Designing a minibinder against a bacterial peptidoglycan-binding protein

Target, a bacterial peptidoglycan-binding protein: MATVPLTPALAAEYASLFDACTVQPRHAAQVTAAVRGLLQHRDRYAALGSDLGIPWHFPAILHTMECSGRFDRHLHNGDPLTARTSRVPSGRPGQGQPPFTWEQSAADALAMKKLGPGTDWSLPGTLYQFERYNGFGYRLQHGIHSPYLWSFSNHYTGGKYVADGTWSATAVSKQCGAAVLLKELMARGEA

Starting binder: ELTLAELQRQAAEFRRLFRALRRDPRNEAVFRALQRLLDGNEEFQEFLGEEFRIFRRFFRRYWR

Predicted complex (target, then binder):
Amino acid sequence: MATVPLTPALAAEYASLFDACTVQPRHAAQVTAAVRGLLQHRDRYAALGSDLGIPWHFPAILHTMECSGRFDRHLHNGDPLTARTSRVPSGRPGQGQPPFTWEQSAADALAMKKLGPGTDWSLPGTLYQFERYNGFGYRLQHGIHSPYLWSFSNHYTGGKYVADGTWSATAVSKQCGAAVLLKELMARGEA
Amino acid sequence: ELTLAELQRQAAEFRRLFRALRRDPRNEAVFRALQRLLDGNEEFQEFLGEEFRIFRRFFRRYWR
Repeated sequence: MATVPLTPALAAEYASLFDACTVQPRHAAQVTAAVRGLLQHRDRYAALGSDLGIPWHFPAILHTMECSGRFDRHLHNGDPLTARTSRVPSGRPGQGQPPFTWEQSAADALAMKKLGPGTDWSLPGTLYQFERYNGFGYRLQHGIHSPYLWSFSNHYTGGKYVADGTWSATAVSKQCGAAVLLKELMARGEA
Repeated sequence: ELTLAELQRQAAEFRRLFRALRRDPRNEAVFRALQRLLDGNEEFQEFLGEEFRIFRRFFRRYWR
């Protein structure tokens, strides 16, 4: 069960934030480069998405956020595809034999999160699933808009967990947020 | 379902154990205690969010 449900109020928050989202100028080139990377493999993500009933941009952006776009790593946790995942989670995929294709790994990871054609893939629903994939720690424990969604945008100025796992209110994420990538894809007519 | 108070209590325990594991990365008892707290506890993992992901990265470094 999700600790934060997608209520009408939260959906309205996502829609308002997305509408008002602008890229910080100093990051514009990095956002462009990241979106070009997504588009380079669009057909592969679209084939997976078609099989799973998921829009292509969701696995594409998730793969970028989670695996730096590497197709030789499990979507679950970044372990090599030459074996089942070791920890956390352990033993995935449970079906099939290694080595796995990236698609076999991604399908298993998305199914574990109960993502599919029954998921609300509206704009607010999509943003909700991105935040949920990373978790609600920023929202619930620090009261900020998650850098997993909003880093490089006007909605995020600082706050992240540093390498030892502690919170720093002044540290700043250097990873482009999922909402920023999605908005740029939409601006290009690609999502 | 976990209450917010229970999630916060578990988070405090997680932070205590993770700090202990960072000081002694080969401590099997601390590792097992963290594993018991996290395994099968998706609601708590979502509550931790990025903290859990940092632990997972540390975990892969020392406990593969």

Nothing here was measured in the laboratory; all structures and binding effects are computed predictions.

1. Q: True or false: the binder substitution E51Y strengthens predicted binding. A: False; binding is predicted to weaken. E51, in helix 4, lies against target Y161, whereas the tyrosine meets target G165. New contacts form with target residues 86–88, but binder R15 and F47 lose their hydrogen bonds to target Q141, so the larger ring may unsettle that patch. The starting binder remains the reference, the best design so far, on which each round builds and against which it is judged.

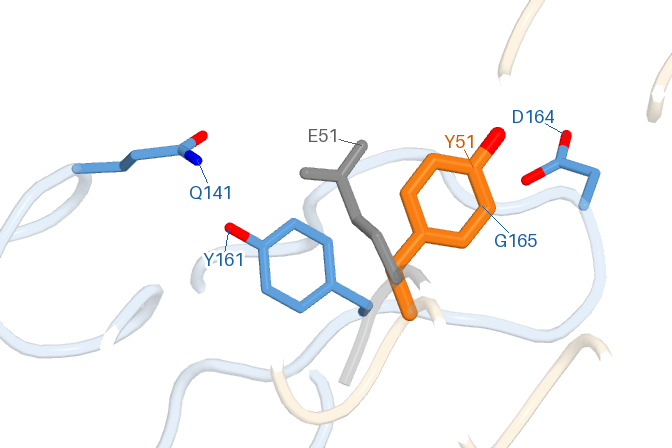
E51Y near target Y161 and G165, with the old side chain gray, the new one orange and target residues blue. Each close-up shows one of several predicted models, with close polar atoms joined by dashes; some don't hold up in repeat predictions, and the text doesn't count them.

2. Q: What does F31M/R56K/R60I do to affinity? A: Nothing meaningful; predicted affinity holds steady, and the reference stays. In helix 4, K56 keeps the positive charge and the hydrogen bond to the target's H76 backbone. I60 trades a hydrogen bond to the target's N77 backbone for packing against N77 and G78, while M31, in helix 2, only grazes target R87. These exchanges appear tolerable together.

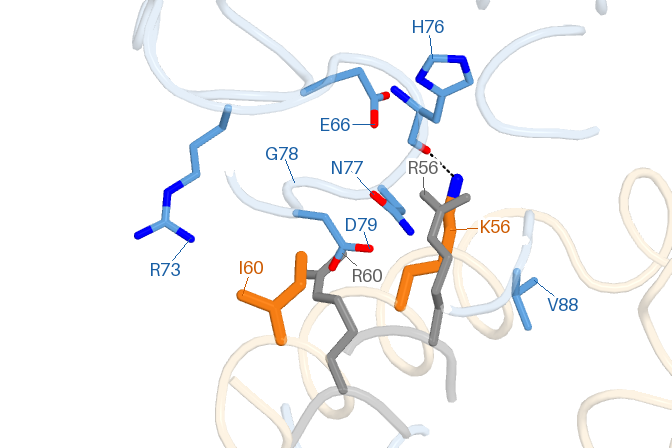
R56K and R60I beside target H76, N77, G78 and V88.

3. Q: If F31I/E46K goes into the binder, is the complex more or less stable? A: Less stable, by prediction. E46, in helix 3, has a salt bridge with target R132 and a backbone hydrogen bond with target F136. Lysine loses both and puts a positive charge beside R132. I31 loses contact with target R87, and the binder shifts. Repulsion is a plausible cause, though this round cannot separate the substitutions.

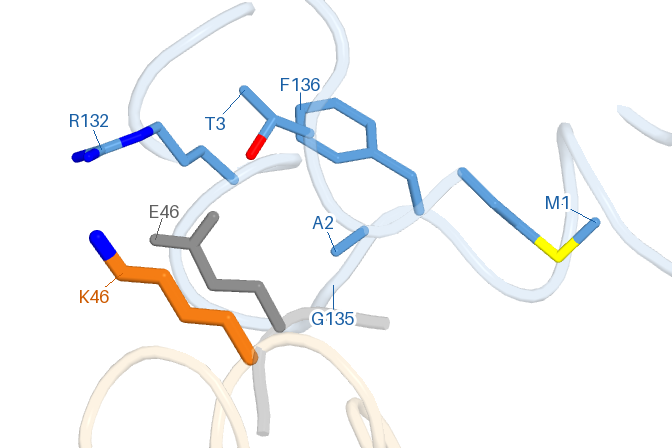
E46K near target R132 and F136.

4. Q: True or false: E43D/R60S strengthens binding. A: False; predicted binding is essentially unchanged, and neither substitution is kept. The shorter D43, in helix 3, hardly reaches target T3, and S60 gives up the hydrogen bond to target N77. Either those contacts matter little, or new ones between binder Q35 and target residues 86–88 compensate.

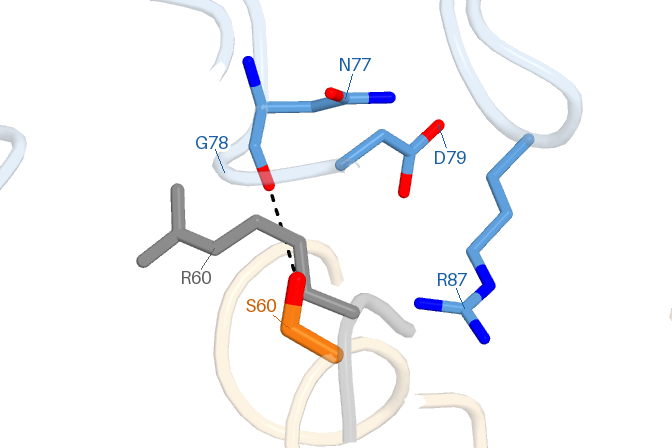
R60S near target N77, G78 and R87, with the old binder laid onto the new pose.

5. Q: What does L7I/R15L/F59N do to affinity? A: It lowers predicted affinity sharply. In the reference, L7 in helix 1 skims target T3, R15 in the same helix hydrogen-bonds to target Q141, and F59 in helix 4 rests against target R87. Leucine's side chain cannot hydrogen-bond, and asparagine offers little nonpolar surface. Either loss could matter, but the variant cannot be placed reliably on the target, so its contacts are unknown.

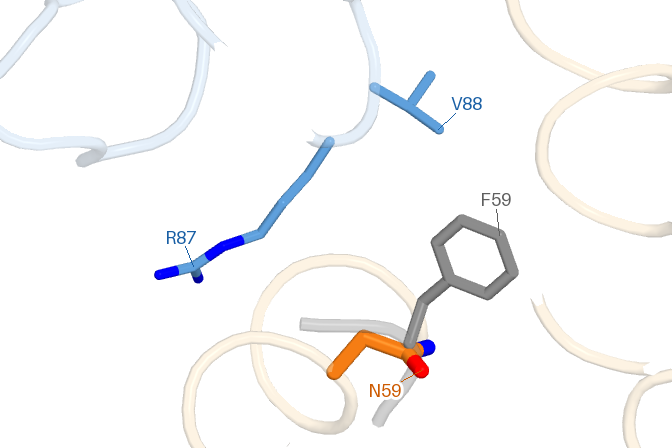
F59N beside target R87 and V88.

6. Q: With E42A/E50D/R56E, is the complex more or less stable? A: The modelled complex is less stable. Binder position 42 has no consistent contact before or after. D50, in helix 4, retains contacts with target N134, Y138 and Y161 and adds a hydrogen bond to Y138. E56 loses the bond to the target's H76 backbone and most of its packing. It is the likeliest cause, since a carboxylate cannot replace arginine as a hydrogen-bond donor.

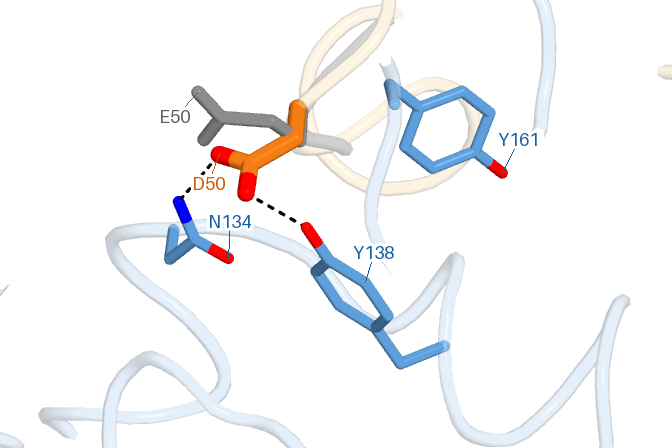
E50D among target N134, Y138 and Y161.

7. Q: True or false: E46L/G49M/I54F strengthens binding. A: False; predicted binding is far weaker. No dependable bound structure emerges, leaving only the old contacts as clues. L46 cannot form the salt bridge to target R132. M49 adds bulk to a loop close to target N134, G135 and G137, and F54 enlarges a helix 4 residue already seated against target Y161 and G165. Lost charge pairing and crowding may both contribute.

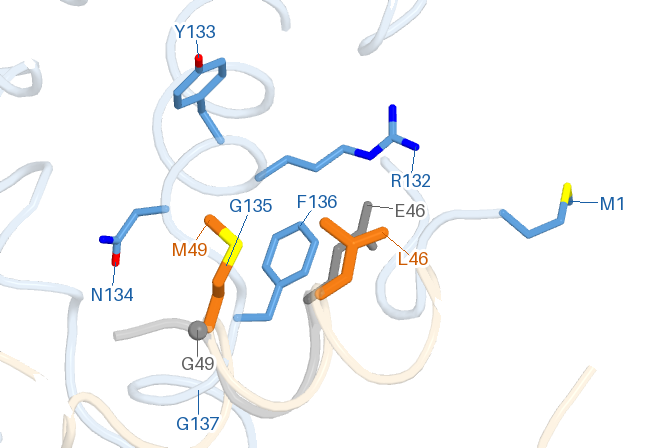
E46L and G49M near target R132, N134 and F136, with the variant laid onto the reference pose.

8. Q: What does Q35I/E43A do to affinity? A: It raises predicted affinity, and this design becomes the reference. I35 puts a nonpolar helix 2 side chain lightly against target R87 and V88, while A43 largely withdraws from target T3. Binder E46 gains a hydrogen bond to that threonine, and binder R56 gains one to the target's V88 backbone. The benefit may therefore be indirect, and neither substitution can be credited alone.

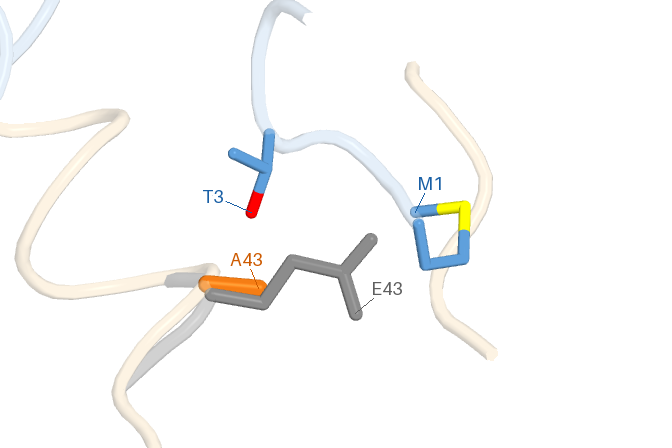
E43A near target M1 and T3.

9. Q: If E46K goes in alone, is the complex more or less stable? A: It is predicted to be much less stable. E46 engages target T3, R132 and F136, whereas the lysine variant has no reliable placement. This isolates position 46 as important, probably because its negative charge complements R132.

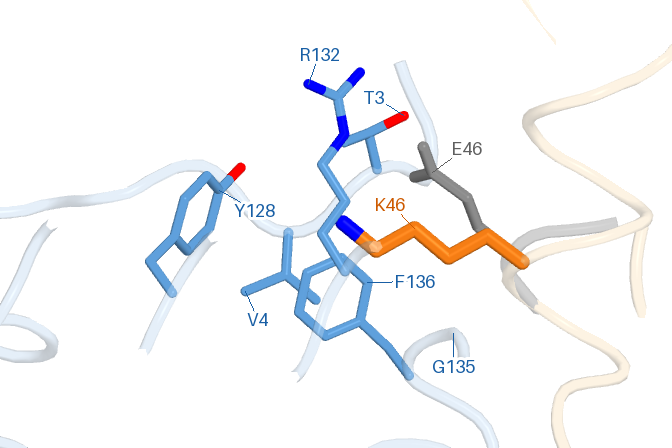
E46K near target T3, R132 and F136, with the variant laid onto the reference pose.

10. Q: True or false: F47L/R60Q strengthens binding. A: False; computed binding weakens. L47, in helix 3, still meets target L140 and gains a backbone hydrogen bond to target G137, but loses both packing and a hydrogen bond with target Q141. Q60 keeps the bond to target N77 and adds one to target D79. Since position 60 tolerates other changes, losing the aromatic ring is the likelier cost.

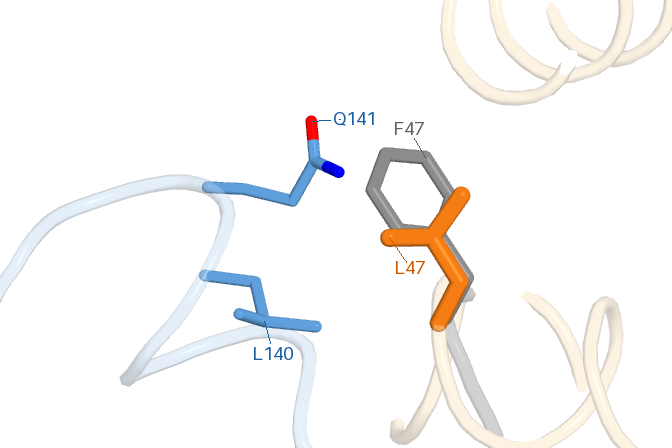
F47L beside target L140 and Q141.

11. Q: What does R15Q/R56E do to affinity? A: It greatly lowers predicted affinity. The shorter Q15 loses the hydrogen bond to target Q141. E56 forms a salt bridge with target R87, but leaves target N77 and loses the bond to the target's V88 backbone. Binder E46 also loses its bond to target T3. The new charge pair apparently cannot make up for removing both arginines.

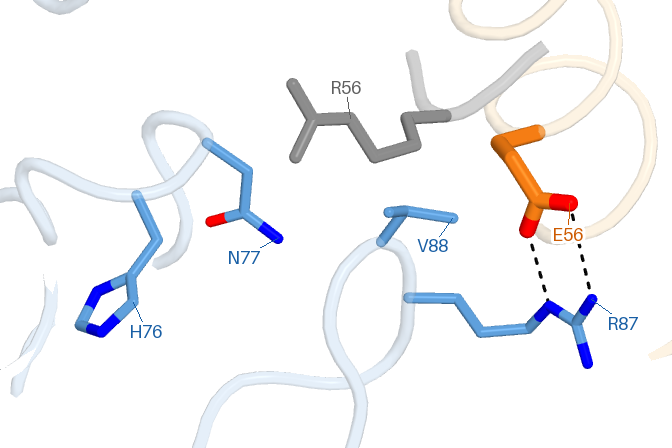
R56E among target N77, R87 and V88.

12. Q: With R53E/R56M, is the complex more or less stable? A: Far less stable, according to the prediction. R53, in helix 4, forms a salt bridge with target E66, and glutamate turns that into a meeting of negative charges. M56 still touches target V88 but no longer hydrogen-bonds to its backbone. Repulsion and the missing bond could both be responsible.

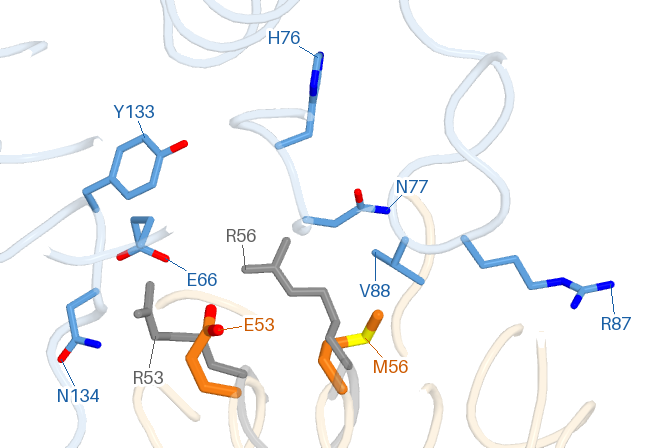
R53E and R56M near target E66, N77 and V88.

13. Q: True or false: R53N strengthens binding. A: True; predicted binding improves, and N53 joins the reference. Yet asparagine gives up the salt bridge with target E66 and only brushes target N134, against which arginine packs. The contacts do not explain the gain.

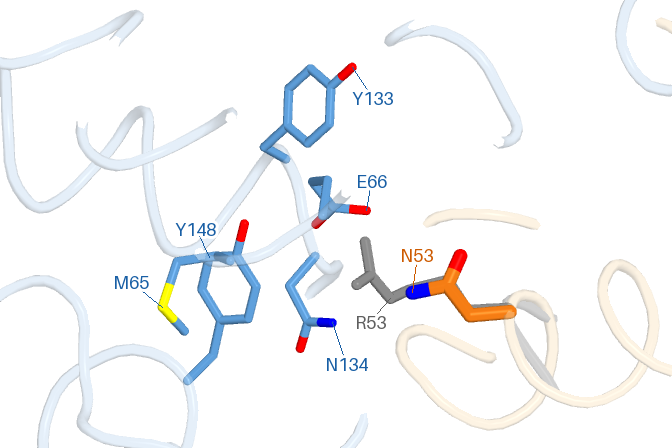
R53N near target E66 and N134.

14. Q: What does N53D do to affinity? A: It lowers predicted affinity. Aspartate is about the size of asparagine but brings a negative charge close to target E66. With shape nearly constant, repulsion is the natural inference, and it agrees with round 12.

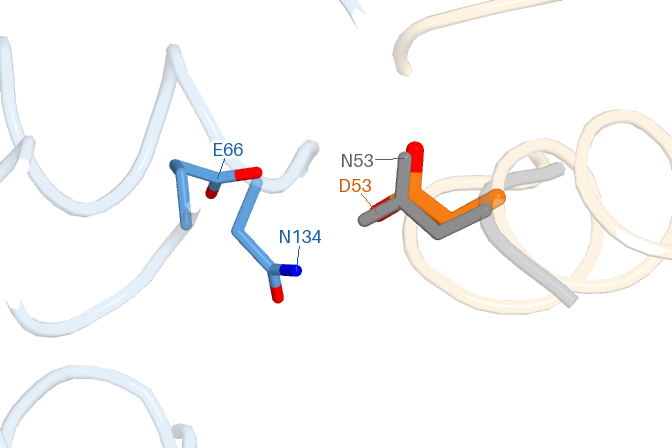
N53D beside target E66 and N134.

15. Q: If E46K/F47H/L48Q goes in, is the complex more or less stable? A: It is expected to be much less stable. These helix 3 substitutions reverse the charge facing target R132, put a more polar ring where F47 meets target L140 and Q141, and replace a leucine that scarcely touches the target. The new contacts are too uncertain to read, though round 9 suggests E46K alone could suffice.

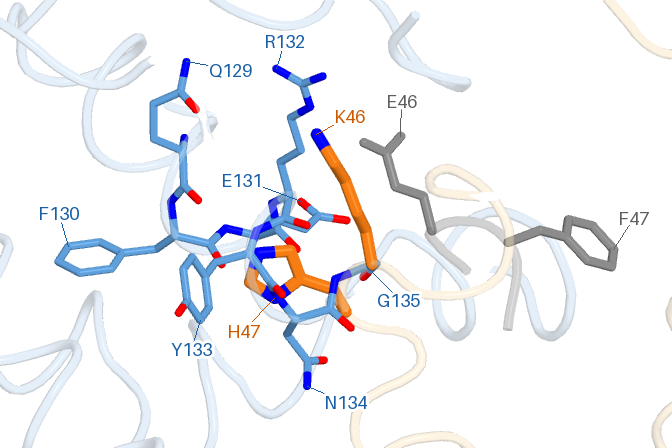
E46K and F47H near target R132, Y133 and N134, with the variant laid onto the reference pose.

16. Q: True or false: R22H/E46N strengthens binding. A: False; modelled binding gets weaker. H22, in helix 1, stays against target D164 but loses the hydrogen bond to its backbone. N46 preserves the backbone bond to target F136 while losing the links to target T3 and R132. This fits a need for glutamate at position 46, although H22 may share the blame.

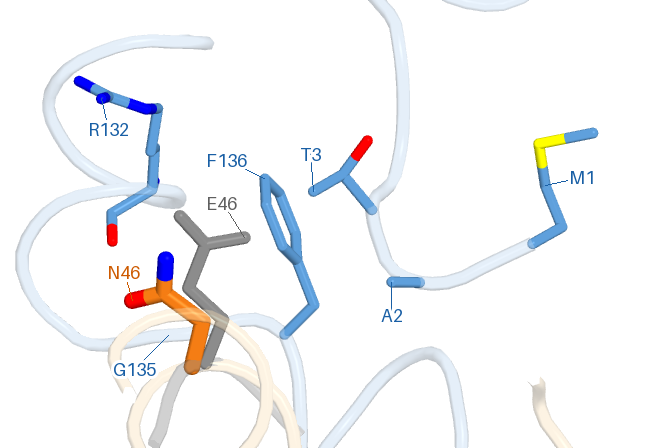
E46N near target T3, R132 and F136.

17. Q: What does R15M/F59M do to affinity? A: Predicted affinity falls steeply. M59 maintains packing against target R87, whereas M15 loses the hydrogen bond to target Q141. Binder R56 also stops packing against target V88. Together with rounds 5 and 11, this points to R15, though it is never changed alone.

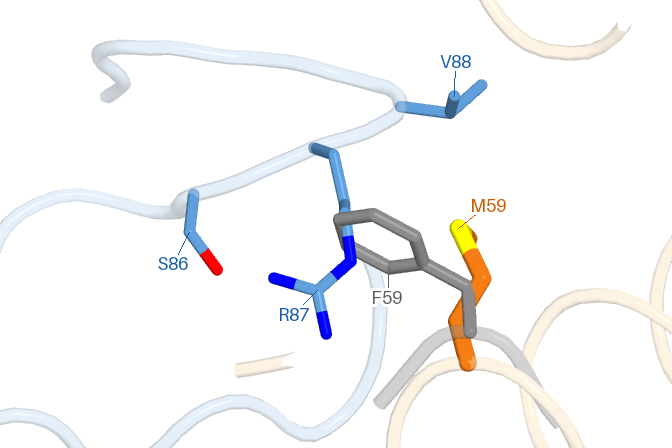
F59M beside target S86, R87 and V88.

18. Q: With F31L/D39E/F59V, is the complex more or less stable? A: It is predicted to be more stable, and all three substitutions are kept. L31 just reaches target R87, where F31 has no consistent contact in the reference, and the smaller V59 still rests against that arginine. In a binder loop, E39 exchanges a salt bridge with target R87 for a glancing contact with target S90. Smaller nonpolar residues may fit better around R87, but the contacts give no clear explanation.

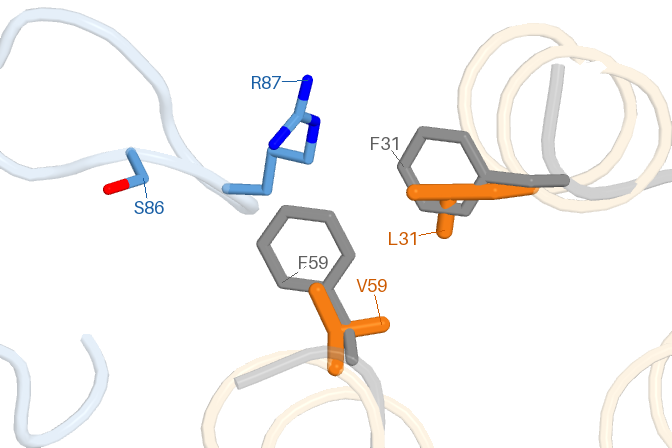
F31L and F59V near target S86 and R87.

The best design carries F31L/Q35I/D39E/E43A/R53N/F59V and is predicted to bind far better than the starting binder.

Final binder: ELTLAELQRQAAEFRRLFRALRRDPRNEAVLRALIRLLEGNEAFQEFLGEEFNIFRRFVRRYWR

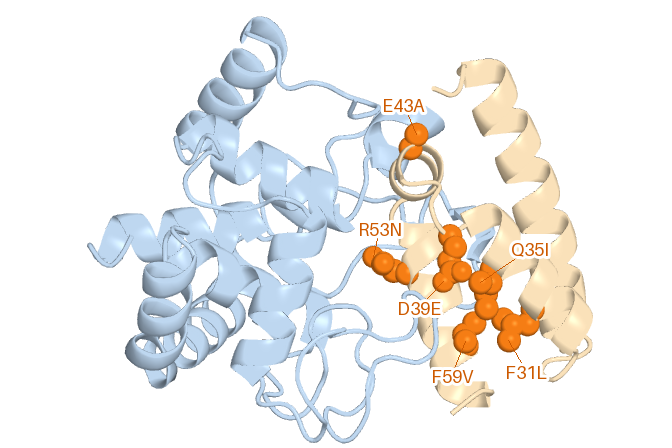
The whole final complex, with the target pale blue, the binder pale orange and side chains that differ from the start as orange spheres.

The predictions most clearly favor glutamate at binder position 46, where it pairs with target R132 and engages target T3 and F136. With less certainty, because these positions change only alongside others, they favor arginine at 15 and phenylalanine at 47 beside target Q141, and a long, positive hydrogen-bond donor at 56 for the backbone around target H76 and V88. The best design also retains binder E50, E51 and I54 around target Y161, and binder R22 against target D164.

At binder position 53, the predictions prefer neutral asparagine to either arginine or aspartate. They accommodate aliphatic side chains at 31, 35 and 59 near target R87 and V88, alanine at 43, and some variety at 60. They disfavor positive charge facing target R132, negative charge facing target E66, tyrosine at binder position 51, and combinations that remove the side-chain hydrogen-bond donors at binder positions 15 or 56.